The starting design is a 122-residue nanobody sitting against a helical surface of a Clostridium endoglucanase, or possibly one domain of that enzyme. Every structure and every shift in binding here comes from computation, not experiment.

Target: MCIDVICAAFLHISHLDDFDISFLKEYLNIETNQIVENIITIMGASCRIQYRNIISNYLSSDNQNIVDAAEEALETLDFMVQQKER

Starting design: QVQLQESGGGLVQAGGSLRLSCAASGNLPSRNIMGWYRQAPGKEREFVAGIRRSGLAMYADSVKGRFTISRDNAKNTVYLQMNSLKPEDTAVYYCAVYILPDPRTGDNTTYWGQGTQVTVSS

The predicted pose of the binder on its target:
Amino acid sequence: MCIDVICAAFLHISHLDDFDISFLKEYLNIETNQIVENIITIMGASCRIQYRNIISNYLSSDNQNIVDAAEEALETLDFMVQQKER
Amino acid sequence: QVQLQESGGGLVQAGGSLRLSCAASGNLPSRNIMGWYRQAPGKEREFVAGIRRSGLAMYADSVKGRFTISRDNAKNTVYLQMNSLKPEDTAVYYCAVYILPDPRTGDNTTYWGQGTQVTVSS
């Protein structure tokens, strides 16, 4: 209910720099597959490396939409880390 | 092979706007990041912005809030809307397409455009 509205708002924001999104971790274990997929997408879009291990746990999900979201999120995080090290 | 053609550079006064375009031709693998780098005289080339086919956008800190990247997947074209331009934005802007690594070989490839000059005068 409330968490699905919050996820929709974050997905519309073009950059997440000033937002603390760490509270989303608490919803990964208790929400529907769609909300989990949305949270994984938000974590990837944040470009914050501390979410890498959390996202990688979802590569073994039995829901293919979650696997696809996790792969894209990890690719994006890894690309951005590469750009900052240069 | 992927070929990139930039357009839209030029001379503009500080506070002004420009829109860059870059069209990719050839066989473009679907797992890519299209984007822009820039190089000012005497400086290293730096990442400006990138965008996935999904629309997921990435920005360098120096341009956040002023530049907006977008892409048209049907045309394999990426756009950079540059607003509130400053003299410090003066550089050659390069279109780039990063092909994400092949899981089997780990190889990746970046294709580069020829560059387009952006000059911001005060």

Numbering runs sequentially along each chain, without an antibody scheme. The binder's Ile33, Phe47, Met58 and Tyr98 gather around target Phe79, and its framework Tyr37 hydrogen-bonds to target Gln83. Binder Arg31 and Arg52 form salt bridges with target Glu75. Each step alters the binder and is compared with the best design so far, the incumbent.

We begin with Tyr98Trp and Pro101Leu in CDR3. Tyr98 rests against target Phe79, while Pro101 has no lasting contact. The pair comes out far ahead in the prediction and becomes the incumbent. The binder repositions, and Trp98 covers target Asp78 and Phe79 and hydrogen-bonds to Gln82. Its larger ring plausibly helps, though Leu101, still out of contact, could influence the loop's shape.

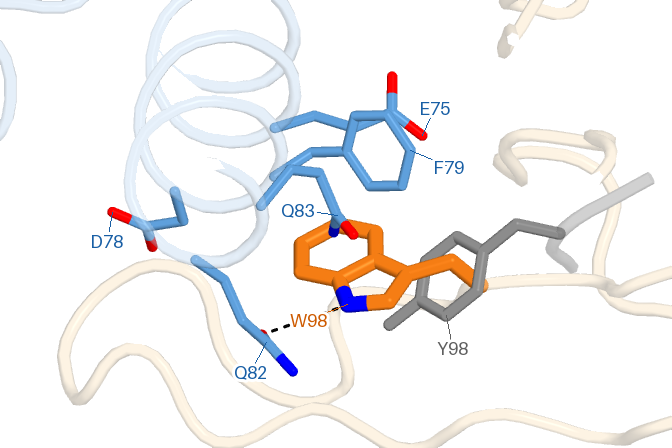
Tyr98Trp near target Asp78, Phe79 and Gln82, with the old side chain gray, the new one orange and target residues blue. In every panel, a dashed line is a polar contact in that particular model; the text goes by what most predictions agree on, which may be fewer bonds.

Next come Trp98Leu and Pro103Trp. Trp98 has the contacts just described; Pro103 meets target Leu59 and bonds through its backbone to target Arg52. Binding is predicted to suffer badly. In an altered pose, Leu98 retains only target Phe79, and Trp103 lies against target Leu59, Leu74 and Glu75. That added bulk apparently cannot replace the lost hydrogen bonds and Asp78 contact.

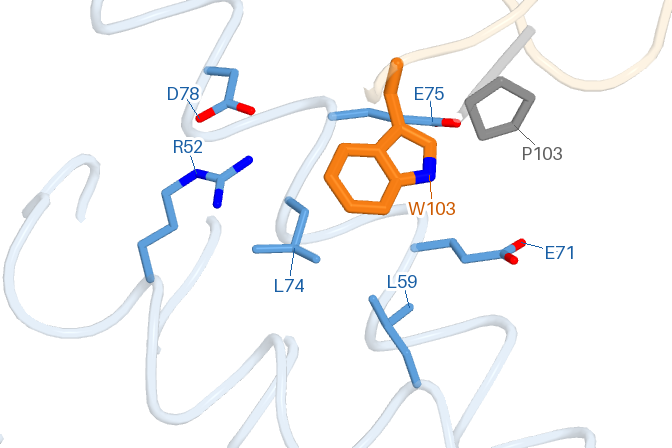
Pro103Trp near target Leu59, Leu74 and Glu75, with the old binder superimposed on the new pose.

Ile33Trp, in CDR1, is paired with Leu56Tyr, in CDR2. Ile33 touches target Glu75 and Phe79, whereas Leu56 has no consistent partner. The variant falls far behind in the prediction. It cannot be placed reliably, so crowding at position 33 is only a guess.

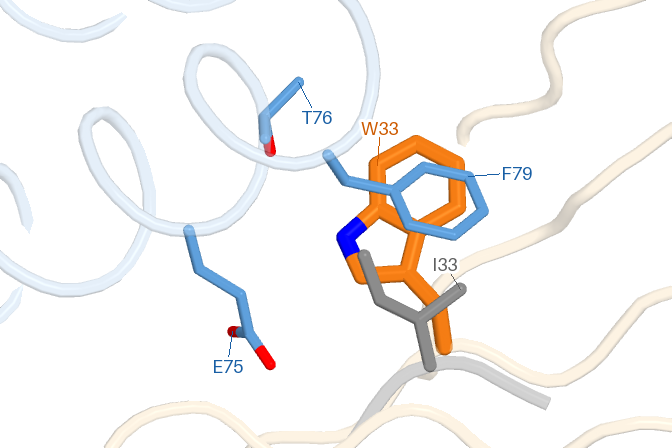
Ile33Trp beside target Glu75, Thr76 and Phe79.

Now consider Arg31Ile with Leu56Ile. Arg31, in CDR1, forms a salt bridge with target Glu71 and leans against Glu75; Leu56 remains unengaged. These changes are predicted to impair binding. Neither isoleucine holds a contact, and removing a positive charge beside glutamates is the likely cost.

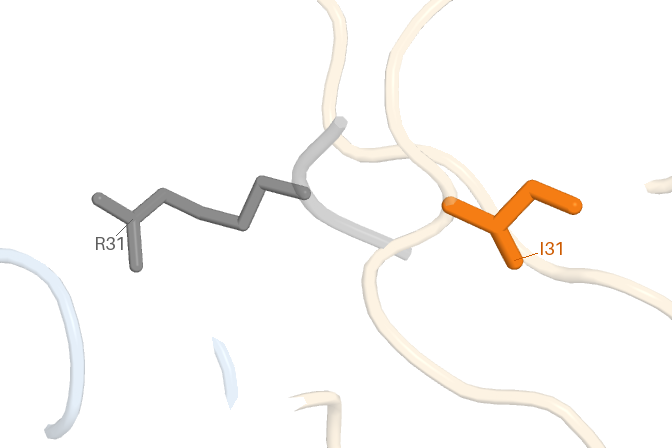
Arg31Ile, with the old binder superimposed on the new pose and no target residue near enough to draw.

The next step combines Ile33Val, trimming the side chain against target Glu75 and Phe79, with Arg104Met. In CDR3, Arg104 touches target Leu59, hydrogen-bonds to Ser60 and bonds through its backbone to target Arg52. The prediction puts this pair far behind. No trustworthy pose emerges, leaving the cause unresolved.

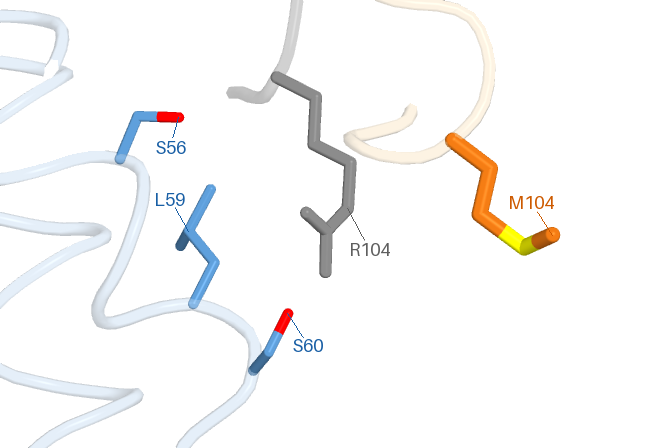
Arg104Met near target Ser56, Leu59 and Ser60, with the variant overlaid on the earlier pose.

Arg52Val and Arg104Gly replace two binder arginines. Arg52, in CDR2, forms a salt bridge with target Glu72 and hydrogen-bonds to its backbone and to Thr76; Arg104 lies by target Leu59 and Ser60. Predicted binding is essentially unchanged, and the incumbent stays. Val52 rests against target Glu72, binder Ser54 gains a hydrogen bond to it, and Gly104 only grazes the surface. Neither arginine seems essential.

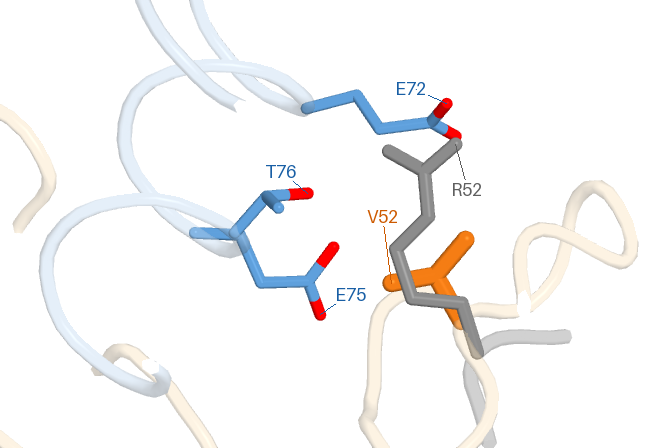
Arg52Val beside target Glu72, Glu75 and Thr76.

What about Arg52Gln with Leu100Phe? Binder Arg52 engages target Glu72 and Thr76, and Leu100, in CDR3, lies against target Leu74 and Glu75. The prediction comes out level, so neither change is kept. Gln52 hydrogen-bonds to target Glu75, Thr76 and the Glu72 backbone, while Phe100 keeps leucine's partners and adds Asp78. Both look like workable substitutes.

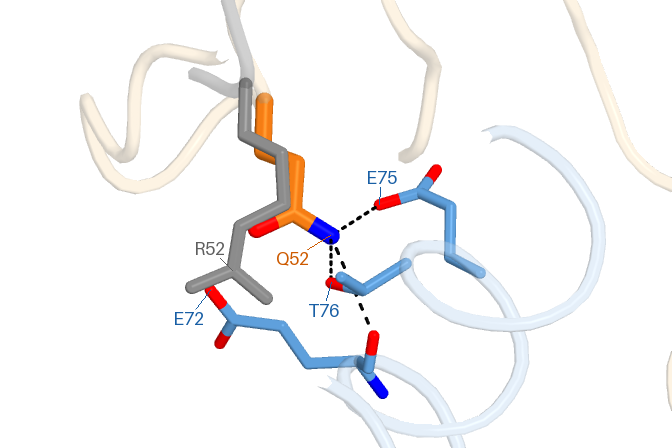
Arg52Gln among target Glu72, Glu75 and Thr76.

Arg104Gln comes with Gly106Ala. Arg104 contacts target Arg52, Leu59 and Ser60, while Gly106 skims target Arg52 and Asp78. Predicted binding holds steady, and the incumbent remains. Gln104 keeps only the Leu59 contact and Ala106 stays peripheral, suggesting that Arg104's hydrogen bonds contribute little.

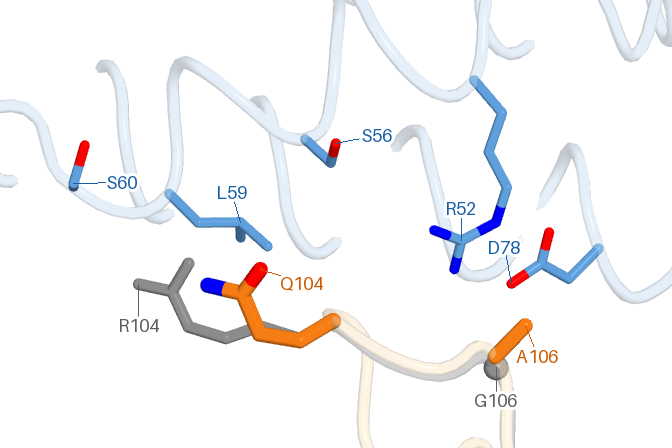
Arg104Gln and Gly106Ala near target Arg52, Leu59, Ser60 and Asp78.

Ile33Tyr and Met58Trp alter two neighbors of target Phe79. Ile33 also touches target Glu75, and Met58 touches target Met80. The combination is predicted to impair binding severely. Both rings keep those partners and reach target Thr76, but binder Arg104 loses its backbone bond. The contacts explain little, though two bulky rings may strain the fit.

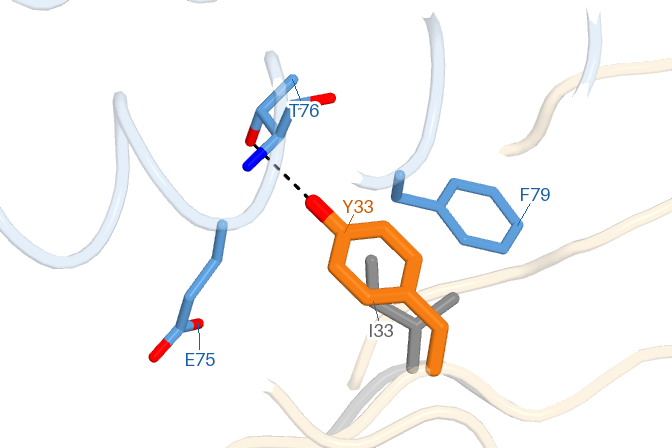
Ile33Tyr beside target Glu75, Thr76 and Phe79.

We turn to Leu100Asn and Thr105Trp. Leu100 covers target Leu74 and Glu75, and Thr105 brushes target Arg52. This design comes out far behind in the prediction. Asn100 retains only Glu75, and Trp105 remains marginal. A small polar side chain probably makes a poor partner for the target's greasy Leu74.

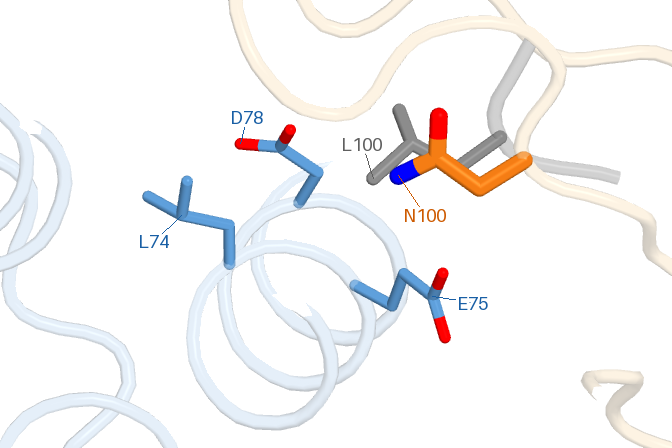
Leu100Asn near target Leu74, Glu75 and Asp78.

Trp98Leu returns, now with Arg104Phe. Trp98 spans target Asp78, Phe79 and Gln82, and Arg104 sits against target Leu59 and Ser60. Predicted binding drops sharply, and no dependable pose is found. Both Leu98 variants fare badly, which implicates the missing tryptophan without isolating it.

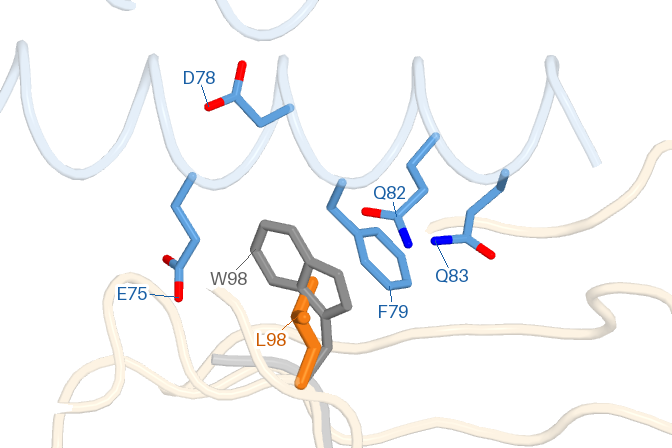
Trp98Leu near target Asp78, Phe79 and Gln82, with the variant overlaid on the earlier pose.

Arg31Lys and Leu100Ile each preserve chemical class. Arg31 meets target Glu71 and Glu75, and Leu100 meets target Leu74 and Glu75. The result trails far behind in the prediction. Lys31 keeps the Glu71 salt bridge but leaves Glu75, Ile100 misses Leu74, and binder Trp98 loses its bond to target Gln82. Shape appears to matter beyond charge and hydrophobicity.

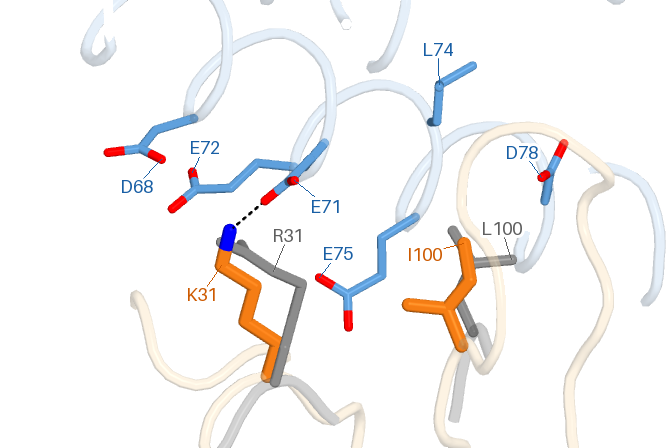
Arg31Lys and Leu100Ile near target Glu71, Leu74 and Glu75.

Then come Asn32Ala, in CDR1, and Asn108Leu, in CDR3. Asn32 makes a backbone hydrogen bond to target Glu75, and Asn108 grazes target Gln82. Together they are predicted to impair binding. Ala32 disengages, binder Ile33 loses target Glu75, and Leu108 adds nothing. CDR1 may be seated less well.

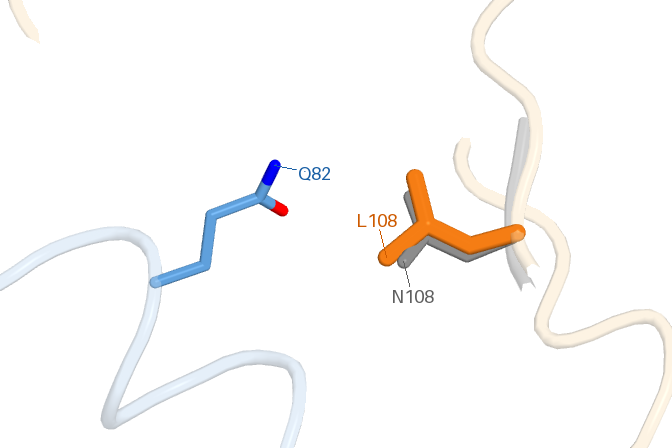
Asn108Leu beside target Gln82.

Gly106Thr and Asn108Tyr enlarge residues at the rim, where Gly106 skims target Arg52 and Asp78, and Asn108 skims target Gln82. The variant comes out behind in the prediction. Thr106 hydrogen-bonds to target Arg52 and Tyr108 to target Gln82, but binder Arg104 and Trp98 lose their bonds to those same residues. The new contacts seem to displace existing ones.

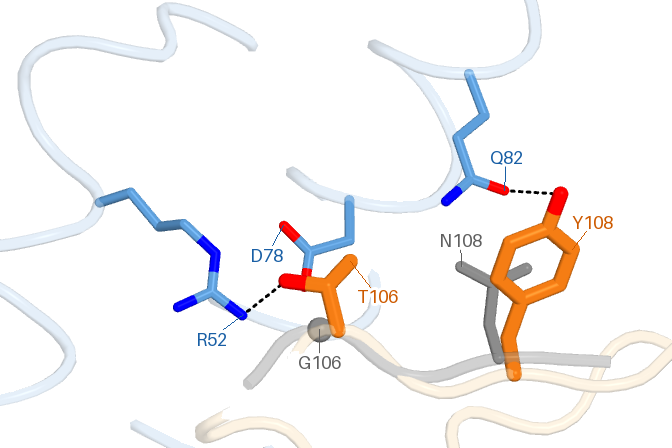
Gly106Thr and Asn108Tyr near target Arg52, Asp78 and Gln82.

With Leu100Tyr and Arg104Val, the side chains against target Leu74 and Leu59, respectively, are replaced. A large loss of binding is predicted. The binder moves, Tyr100 touches only target Glu75, and Val104 loses contact. Since phenylalanine was tolerated at 100, tyrosine's hydroxyl may fit poorly, although valine could also distort the loop.

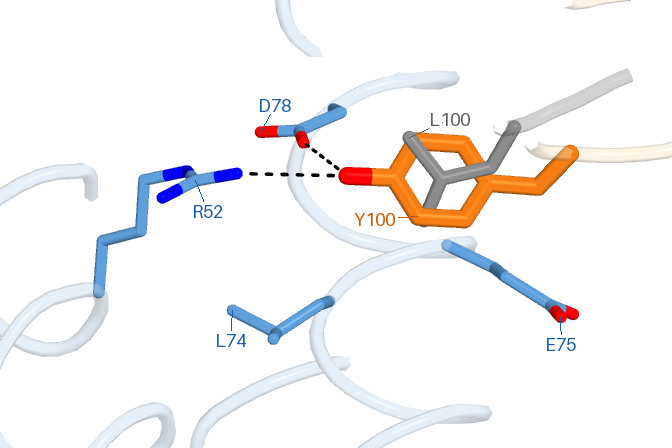
Leu100Tyr near target Leu74, Glu75 and Asp78.

Ile33Thr accompanies Asn108Tyr. Ile33 touches target Glu75 and Phe79, while Asn108 lies at the edge by target Gln82. The prediction places them behind the incumbent. Tyr108 again hydrogen-bonds to Gln82, but Thr33 keeps only Phe79. Threonine may be too small and polar here, though Tyr108 appeared in another unfavorable pair.

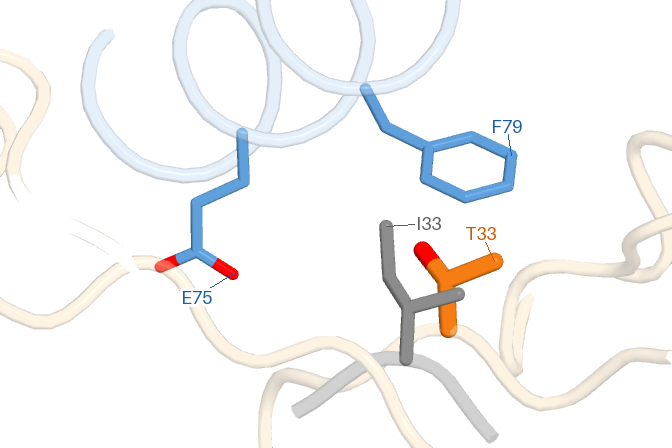
Ile33Thr beside target Glu75 and Phe79.

Now take Asn32Lys with Arg52Thr. Asn32 bonds through its backbone to target Glu75, and binder Arg52 engages target Glu72 and Thr76. The pair is predicted to improve binding and becomes the incumbent. Lys32 only brushes Glu75, while Thr52 hydrogen-bonds to Glu72. Binder Ser54 also bonds to target Glu72, Leu56 reaches target Thr76, and Arg31 gains a salt bridge to target Glu75. Threonine may let CDR2 settle, and lysine may suit the acidic surroundings, but their contributions cannot be separated.

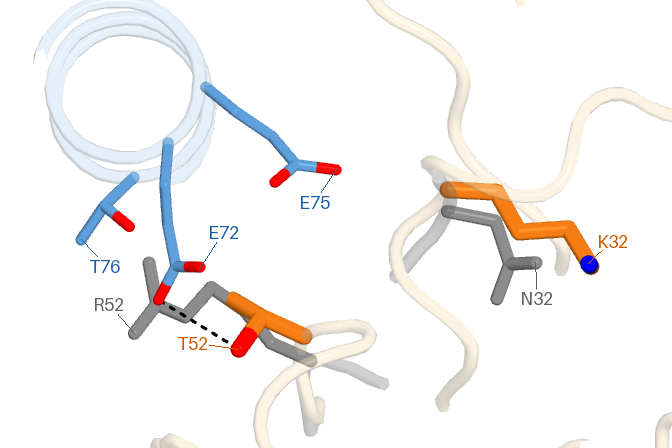
Arg52Thr and Asn32Lys near target Glu72, Glu75 and Thr76.

This is the best design overall, carrying Asn32Lys, Arg52Thr, Tyr98Trp and Pro101Leu. It comes out far ahead of the start in the prediction, with a moderately confident interface.

Final design: QVQLQESGGGLVQAGGSLRLSCAASGNLPSRKIMGWYRQAPGKEREFVAGITRSGLAMYADSVKGRFTISRDNAKNTVYLQMNSLKPEDTAVYYCAVWILLDPRTGDNTTYWGQGTQVTVSS

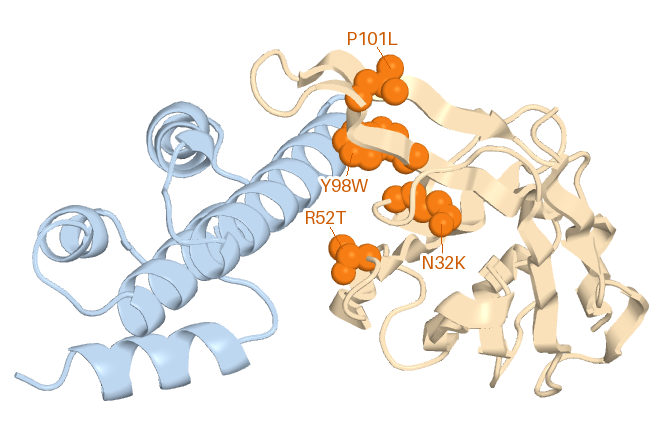
The final complex, with the target pale blue, the binder pale orange and the changed side chains as orange spheres.

So what does this target want? Remembering that changes came in pairs, the predictions favor a fitted hydrophobic cluster around target Phe79, built from binder Ile33, Phe47, Met58 and Trp98, with the tryptophan also bonding to target Gln82 and binder Tyr37 to target Gln83. They favor leucine or phenylalanine at binder position 100 against target Leu74, and Pro103 against target Leu59. For the target's acidic stretch of Glu71, Glu72 and Glu75, they favor arginine at binder position 31 and small hydrogen-bond donors at 52 and 54, perhaps helped by Lys32. Binder position 104 tolerates glycine or glutamine, although every variant with a bulkier hydrophobic residue there fares badly.

The predictions argue against resizing the binder's Ile33, shrinking Trp98, putting polar or beta-branched side chains at 100, or adding bulk at the rim merely to gain contacts.